The target is a GNAT family acetyltransferase from Gammaproteobacteria.

Target sequence: MTRLWNDLDKDISRKLKVQPELFFVAEVDGNVIASAMAGYDGHRSAIYYLVVSPAYQGRGVGRLLTGHIEEHLASIGCPKLDIHVRSSNKSVLALYHSLGYSVEDTLCAAKRLIPDTIKRGSGFG

Starting antibody Fv, numbered sequentially along each chain: VH: QVQLQQPGAELVKPGASVKLSCKASGYTDDNTQFNWVKQRPGQGLEWIGNIVLKNGVINYNEKFKRKATLTVDTSSSTAYMQLSSLTSDDSAVYYCVRYNVVTHILDYWGQGTLVTVSA VL: DIVMTQAAPSVSVTPGESVSISCRSSKSRFRIVAENNIYWFLQRPGQSPQLLIYRVSNRFSGVPDRFSGSGSGTAFTLRISRVEAEDVGVYYCLQHMQLPLTFGAGTKLELK

Predicted structure:
Amino acid sequence: MTRLWNDLDKDISRKLKVQPELFFVAEVDGNVIASAMAGYDGHRSAIYYLVVSPAYQGRGVGRLLTGHIEEHLASIGCPKLDIHVRSSNKSVLALYHSLGYSVEDTLCAAKRLIPDTIKRGSGFG
Amino acid sequence: QVQLQQPGAELVKPGASVKLSCKASGYTDDNTQFNWVKQRPGQGLEWIGNIVLKNGVINYNEKFKRKATLTVDTSSSTAYMQLSSLTSDDSAVYYCVRYNVVTHILDYWGQGTLVTVSA
Amino acid sequence: DIVMTQAAPSVSVTPGESVSISCRSSKSRFRIVAENNIYWFLQRPGQSPQLLIYRVSNRFSGVPDRFSGSGSGTAFTLRISRVEAEDVGVYYCLQHMQLPLTFGAGTKLELK
């Protein structure tokens, strides 16, 4: 089926090859209006790239989608769910705060392993 | 290769309880979630519930919540399902099925235990 | 609960030819699902079910390449080419998009 957005993030495409069962969508009448990916490796879990179609933003879809992911991961024994959100994305930070997420006193450090001239998508997570 | 060992048969009286076992053997790890499935003679498959080996997290099908009780013994990699207040409707083959919580595949089935509830 | 429908209770095929078995998931106007988490299992007479296909189209290890799965949205198909006598049995689809897990009622494959 045609995706709701024409802008496909390469990270989302890669996720669909690795753990597609943790790629969640919200649908209305068979049409995708929101998506999010989760990861769980048996030790750590996180939500990445929560995206809601502009026509459906501000209507609680992100909250519903996040809640579903929380329930799924809890059902398979995952005790804790992290989020990775750009610090500038105040609306998504407010959403997760309203859902009981807290900013942890932990630094995230990163190292590029493969030279990459393609900018990463500005998704949630 | 993972194998799920189940007893072949149990003969029980109405009103009694029975405790079914499913032992995972071969190459296993802590990422196992045991699923239980009921199949009445000549009929389809119904999911009863599951339990995570590592930490005992349980999910029940609401239909079976008052019938089945799931437990696990992590040290022996064994899952148990107790069926209570048995009636003839509980006569069935009960399978355990492995779900790997990391690969997310429901892959291996036990041989099943035939439970016969007979007066 | 998601209802999985296998409309055909049985299908007949001439040995060596191909057959398709269909499965549909129920719809709602609004739903949240993990994409494409559909399984196909075969239960041969007197045996426990065995996994054939996971996540719509992925063959499990050891499954012959004459078994293939396809589908999207709410409609899914298992295709068996060059059908052999050992393929006789009941084929079940299963969804693991949400709890409770739900199976189709099964489609029995018979040889003509």

All structures and binding outcomes here are computed predictions, and none has been measured in an experiment.

## Round 1: VL 32, 37 and 97

What do VL I32→L, N37→R and M97→D do to complex formation? It is predicted to be strongly disfavoured, so the starting design remains the parent.

VL I32, in CDR-L1, nestles between A26 on a target strand and L64, L65 and H68 on a helix. VL N37 and M97 only graze target E21 and H68, respectively. The variant cannot be placed reliably, so its contacts are unknown. Leucine's different branching or either new charge could be responsible.

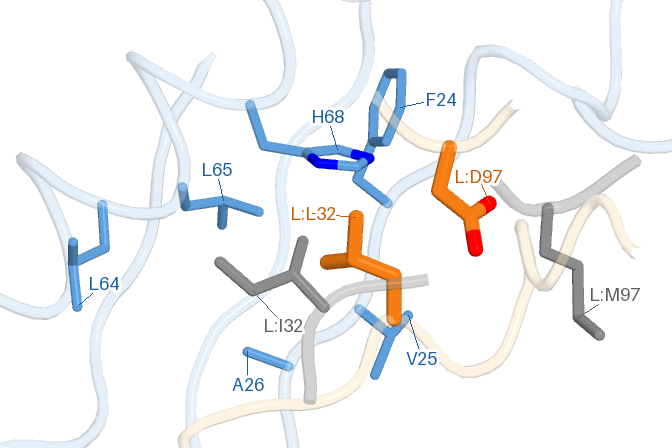
VL I32→L and M97→D near target A26, L64, L65 and H68, with old side chains gray, new ones orange and target residues blue. Here and below, any dashes link polar atoms that lie close in one sampled model; some don't hold up in repeat predictions, and the text doesn't count them.

## Round 2: VH 102

Does VH V102→T leave binding intact? Yes, predicted binding is essentially untouched, and the parent stays.

This CDR-H3 valine rests against target D41. Threonine, similar in shape but polar, finds no lasting partner, and the salt bridge from VL R29 to target D29 also disappears. Neither interaction seems essential.

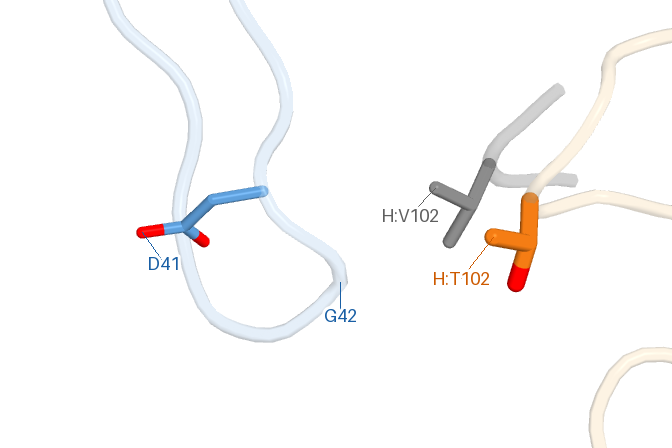
VH V102→T beside target D41 and G42.

## Round 3: VL 99

Should the VL L99→M variant bind worse than the parent? Yes, it is predicted to, and it is dropped.

This CDR-L3 leucine only brushes target S75, and the methionine variant has no dependable pose. So light a contact does not explain the loss. Leucine may help support the neighbouring loops.

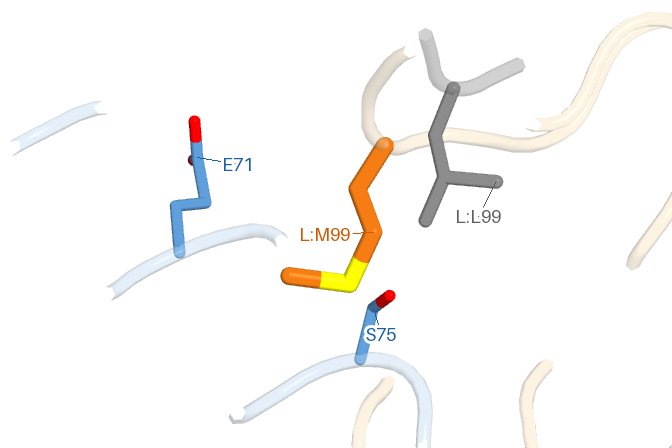
VL L99→M near target E71 and S75.

## Round 4: VH 53 and 104, VL 34

If we introduce VH L53→H, VH H104→L and VL A34→L, does binding go down? No, it is predicted to go up, and this variant becomes the parent.

In CDR-L1, alanine at VL 34 reaches only target F24, while leucine extends to L22 and H72 as well. In CDR-H3, VH 104 gives up its hydrogen bond to target Q19 and its contacts with Q19 and E21, keeping L22. VH 53 has no stable target contact either way, and VL R55 loses its salt bridge to target E21 and its close contact with P20. Better coverage of the greasy L22 and F24 patch plausibly outweighs those losses, though no replacement is tested alone.

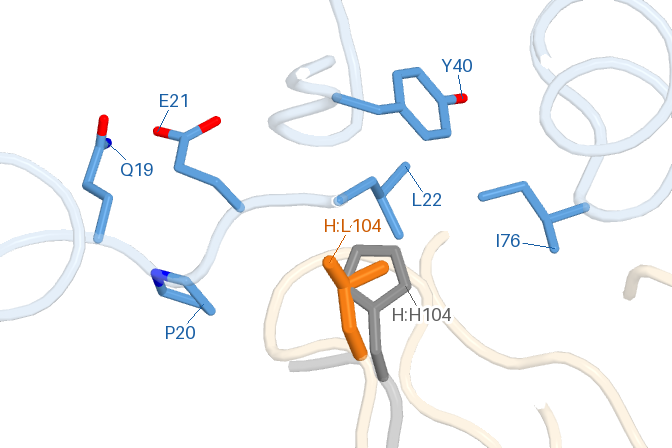
VH H104→L beside target Q19, P20, E21 and L22.

## Round 5: VH 104 and VL 99

True or false: VH L104→Y with VL L99→F changes binding very little. False; predicted binding deteriorates sharply, and the parent stays.

In the parent, VH L104 leans on target L22 and VL L99 skims S75. With large aromatic rings at both, no convincing complex emerges. Crowding is possible, and both replacements tried at VL 99 appear in weaker predictions, but the blame cannot be assigned.

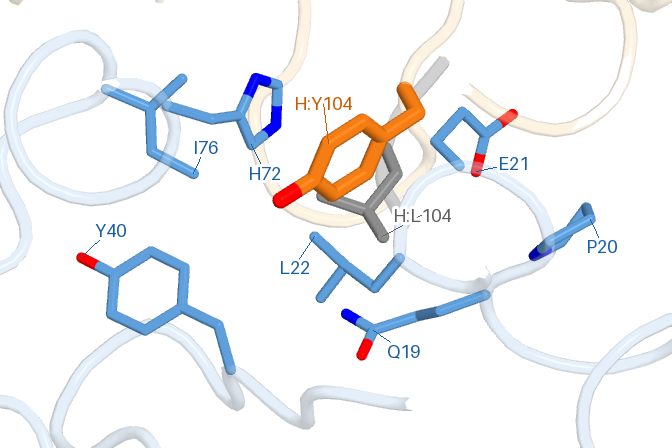
VH L104→Y near target L22, Y40, H72 and I76.

## Round 6: VL 34 and 55

How do VL L34→F and R55→Q affect complex formation? It is predicted to be heavily disfavoured, so neither is kept.

VL L34 fits against target L22, F24 and H72, while VL R55, in CDR-L2, now just grazes P20. The variant's placement is too uncertain to read. A rigid ring may not fit where leucine does, although losing the arginine could also matter.

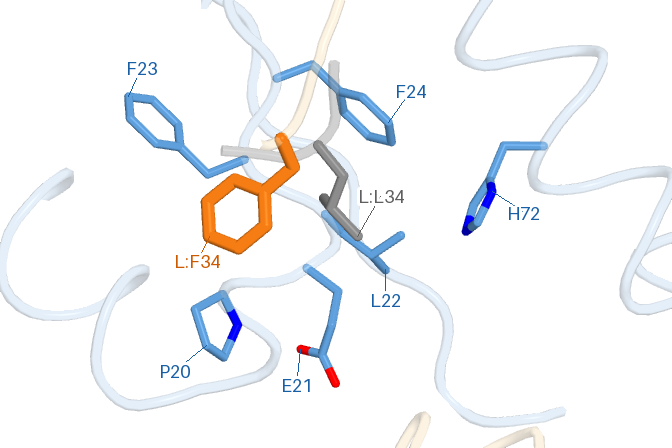
VL L34→F near target L22, F24 and H72.

## Round 7: VH 52 and 103

Do VH V52→R and T103→V leave binding intact? No, they severely impair predicted binding and are discarded.

VH V52, in CDR-H2, lies against target I76 and G77, where a helix ends. VH T103 is at the fringe, near P20. There is no trustworthy new pose, but a long, charged arginine seems a poor substitute for valine in a close, nonpolar contact. The change at VH 103 may contribute too.

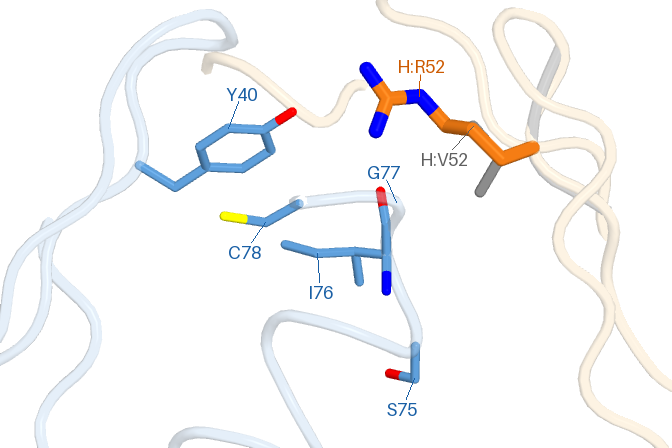
VH V52→R near target I76 and G77, with the variant laid onto the earlier design's pose.

## Round 8: VH 33 and 57

Should VH Q33→I with V57→K bind worse than the parent? Yes, far worse in the prediction, so the parent stands.

Both positions meet target S75: VH Q33, in CDR-H1, hydrogen bonds to its backbone, and VH V57 sits against it. Isoleucine's side chain cannot make that bond, and lysine adds length and charge. Either might disturb the hold on the helix end, but the variant settles into no clear pose.

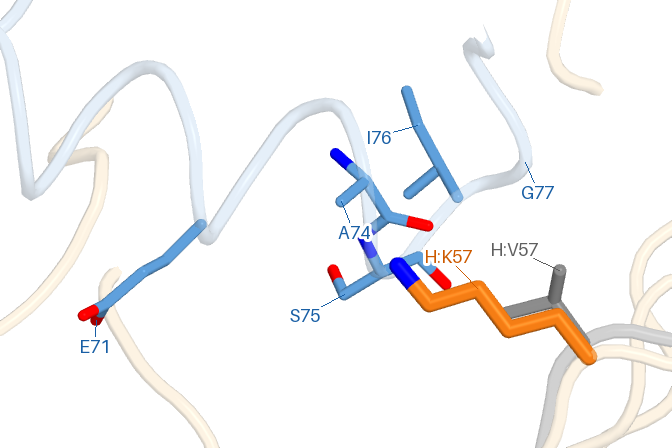
VH V57→K near target A74, S75 and G77, with the variant laid onto the earlier design's pose.

## Round 9: VL 35

With VL E35→L, does binding go down? No, the prediction has it going up, and this is the new parent.

Both glutamate and leucine form a backbone hydrogen bond with target F23 and lie against F23 and V25. The likely difference is chemical: leucine covers these hydrophobic strand residues without pressing a charge against them. Elsewhere, VH V101 gains a contact with target I76. As a lone replacement, this one earns the credit.

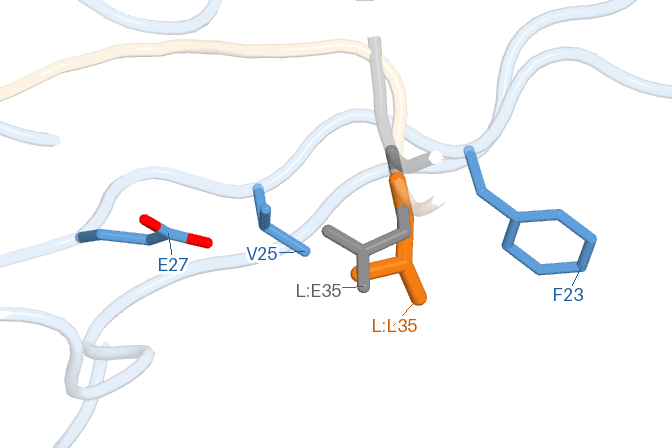
VL E35→L beside target F23, V25 and E27.

## Round 10: VH 33, VL 30 and 32

True or false: VH Q33→V, VL F30→L and VL I32→V together make little difference. False; binding is predicted to weaken, and the parent is retained.

VL F30 spans target A26, V28 and L64, whereas leucine reaches only L64. Valine at VL 32 keeps isoleucine's partners. VH 33 trades its hydrogen bond to target S75 for contact with I76, and VH V101 and V102 lose touch with I76 and D41, respectively. A new backbone bond from VL S28 to target D29 apparently cannot compensate.

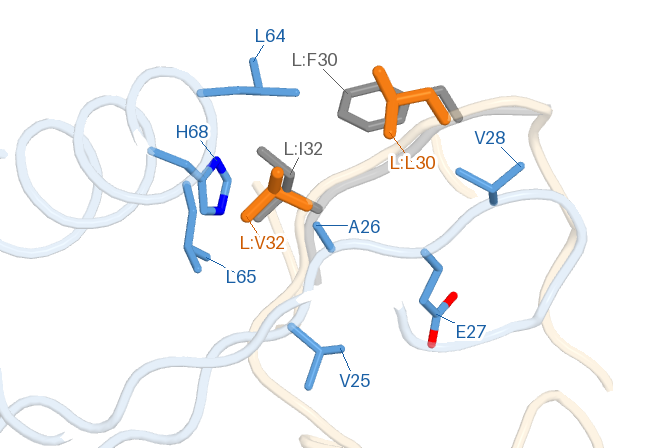
VL I32→V and F30→L near target A26, V28, L64, L65 and H68.

## Round 11: VL 30 and 34

What happens to complex formation with VL F30→S and L34→F? It is predicted to be much less favourable, and both are left behind.

Little serine abandons target A26, V28 and L64 and only skims E27. Phenylalanine at VL 34 keeps target F24 but loses L22. Next door, VL L35 loses its backbone bond to F23 and its contact with V25, meeting P20 instead, while VH V102 and L104 pick up Q19. This suggests that CDR-L1 is peeling off the strand.

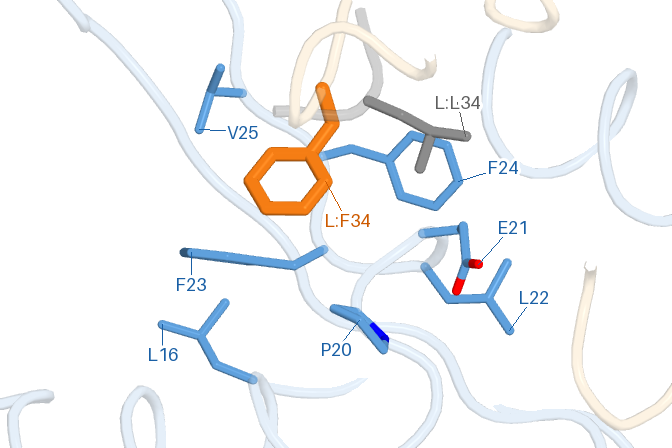
VL L34→F near target L22, F23 and F24.

## Round 12: VH 59 and VL 30

Does binding survive VH N59→Y and VL F30→L intact? No, it is predicted to suffer badly, so the parent carries on.

Tyrosine at VH 59 still touches target S75 but lacks asparagine's hydrogen bond to its backbone. Leucine at VL 30 loses target A26 and L64 and merely brushes E27 and V28, and VH V101 lets go of Y40. Every variant that shrinks VL F30 fares worse, which suggests the ring matters, though other replacements always accompany it.

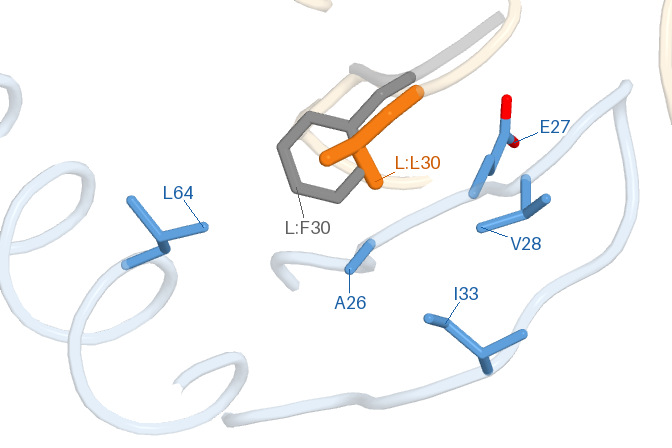
VL F30→L near target A26, V28 and L64.

## Round 13: VH 104 and VL 56

Should VH L104→H with VL V56→A bind worse than the parent? No, it is expected to bind better, and it takes over as parent.

In the outgoing parent, VH L104 touches target P20, E21 and L22, while the restored histidine touches only L22. VL 56, in CDR-L2, has no persistent target contact before or after. The contacts do not explain the gain, but it does suggest that round 4's improvement did not depend on leucine at VH 104.

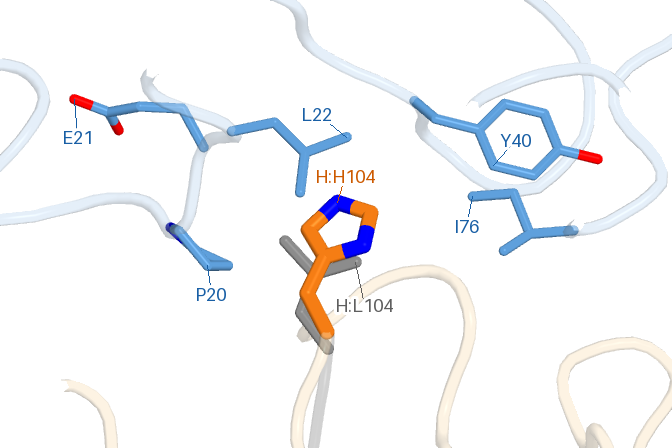
VH L104→H beside target P20, E21 and L22.

## Round 14: VH 55, VL 32 and 55

If we make VH N55→R, VL I32→V and VL R55→Y, does binding go down? Yes, it is predicted to drop steeply, and the parent stays.

Arginine at VH 55 preserves the hydrogen bond to target G77's backbone and adds contact with G77 and P79, but neighbouring VH K54 loses its bond to G42's backbone. Valine at VL 32 swaps target L64 for F24, and VL F30 loses V28. Tyrosine at VL 55 reaches target L16. The new contacts may come at the price of unsettling both CDR-H2 and CDR-L1.

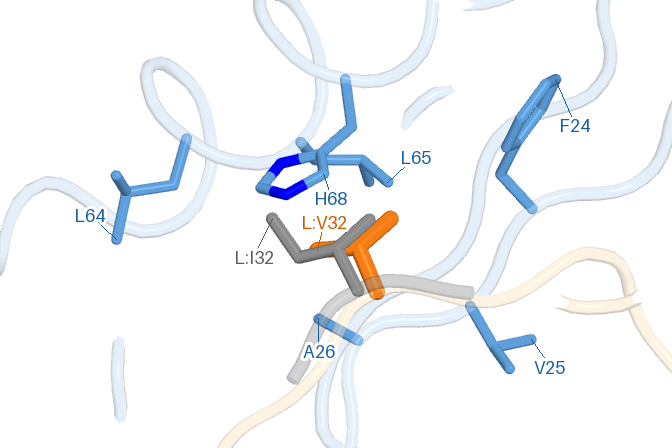
VL I32→V near target F24, A26, L64, L65 and H68.

## What this target wants

The best design comes from round 13 and carries VH L53→H with VL A34→L, E35→L and V56→A. It is predicted to bind far better than the start, with moderate confidence in the modelled interface.

Final sequence: VH: QVQLQQPGAELVKPGASVKLSCKASGYTDDNTQFNWVKQRPGQGLEWIGNIVHKNGVINYNEKFKRKATLTVDTSSSTAYMQLSSLTSDDSAVYYCVRYNVVTHILDYWGQGTLVTVSA VL: DIVMTQAAPSVSVTPGESVSISCRSSKSRFRIVLLNNIYWFLQRPGQSPQLLIYRASNRFSGVPDRFSGSGSGTAFTLRISRVEAEDVGVYYCLQHMQLPLTFGAGTKLELK

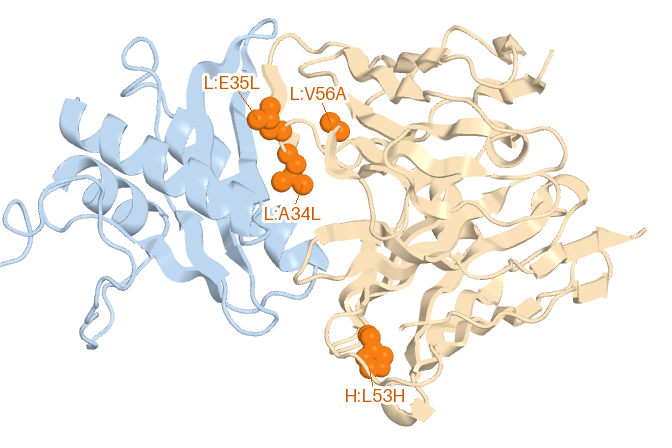
The whole final complex, with the target pale blue, the binder pale orange and side chains that differ from the start as orange spheres.

The predictions favour a CDR-L1 that runs along the target's strand, with VL R29, R31, V33 and L35 pairing backbone to backbone with target D29, E27, V25 and F23. VL R31 adds a salt bridge to E27. Around this frame they favour well-fitted hydrophobic side chains: phenylalanine at VL 30 and isoleucine at VL 32 between strand and helix, leucine at VL 34 against target L22 and F24, and leucine at VL 35 over F23 and V25. That last choice has the most direct support.

At the helix end, they favour keeping VH Q33, N55 and N59 as polar partners for the backbone of target S75 and G77, with compact valines at VH 52 and 57 and VH K54 reaching G42. In CDR-H3, VH V101 covers target Y40 and I76, VH H104 meets L22, and VH 102 tolerates threonine.

They weigh against smaller side chains at VL 30, reshaping VL 32, phenylalanine at VL 34, replacing VL L99, and long charged or bulky residues in the CDR-H2 contacts. Most of these warnings come from combined replacements, so they are less certain for any single position.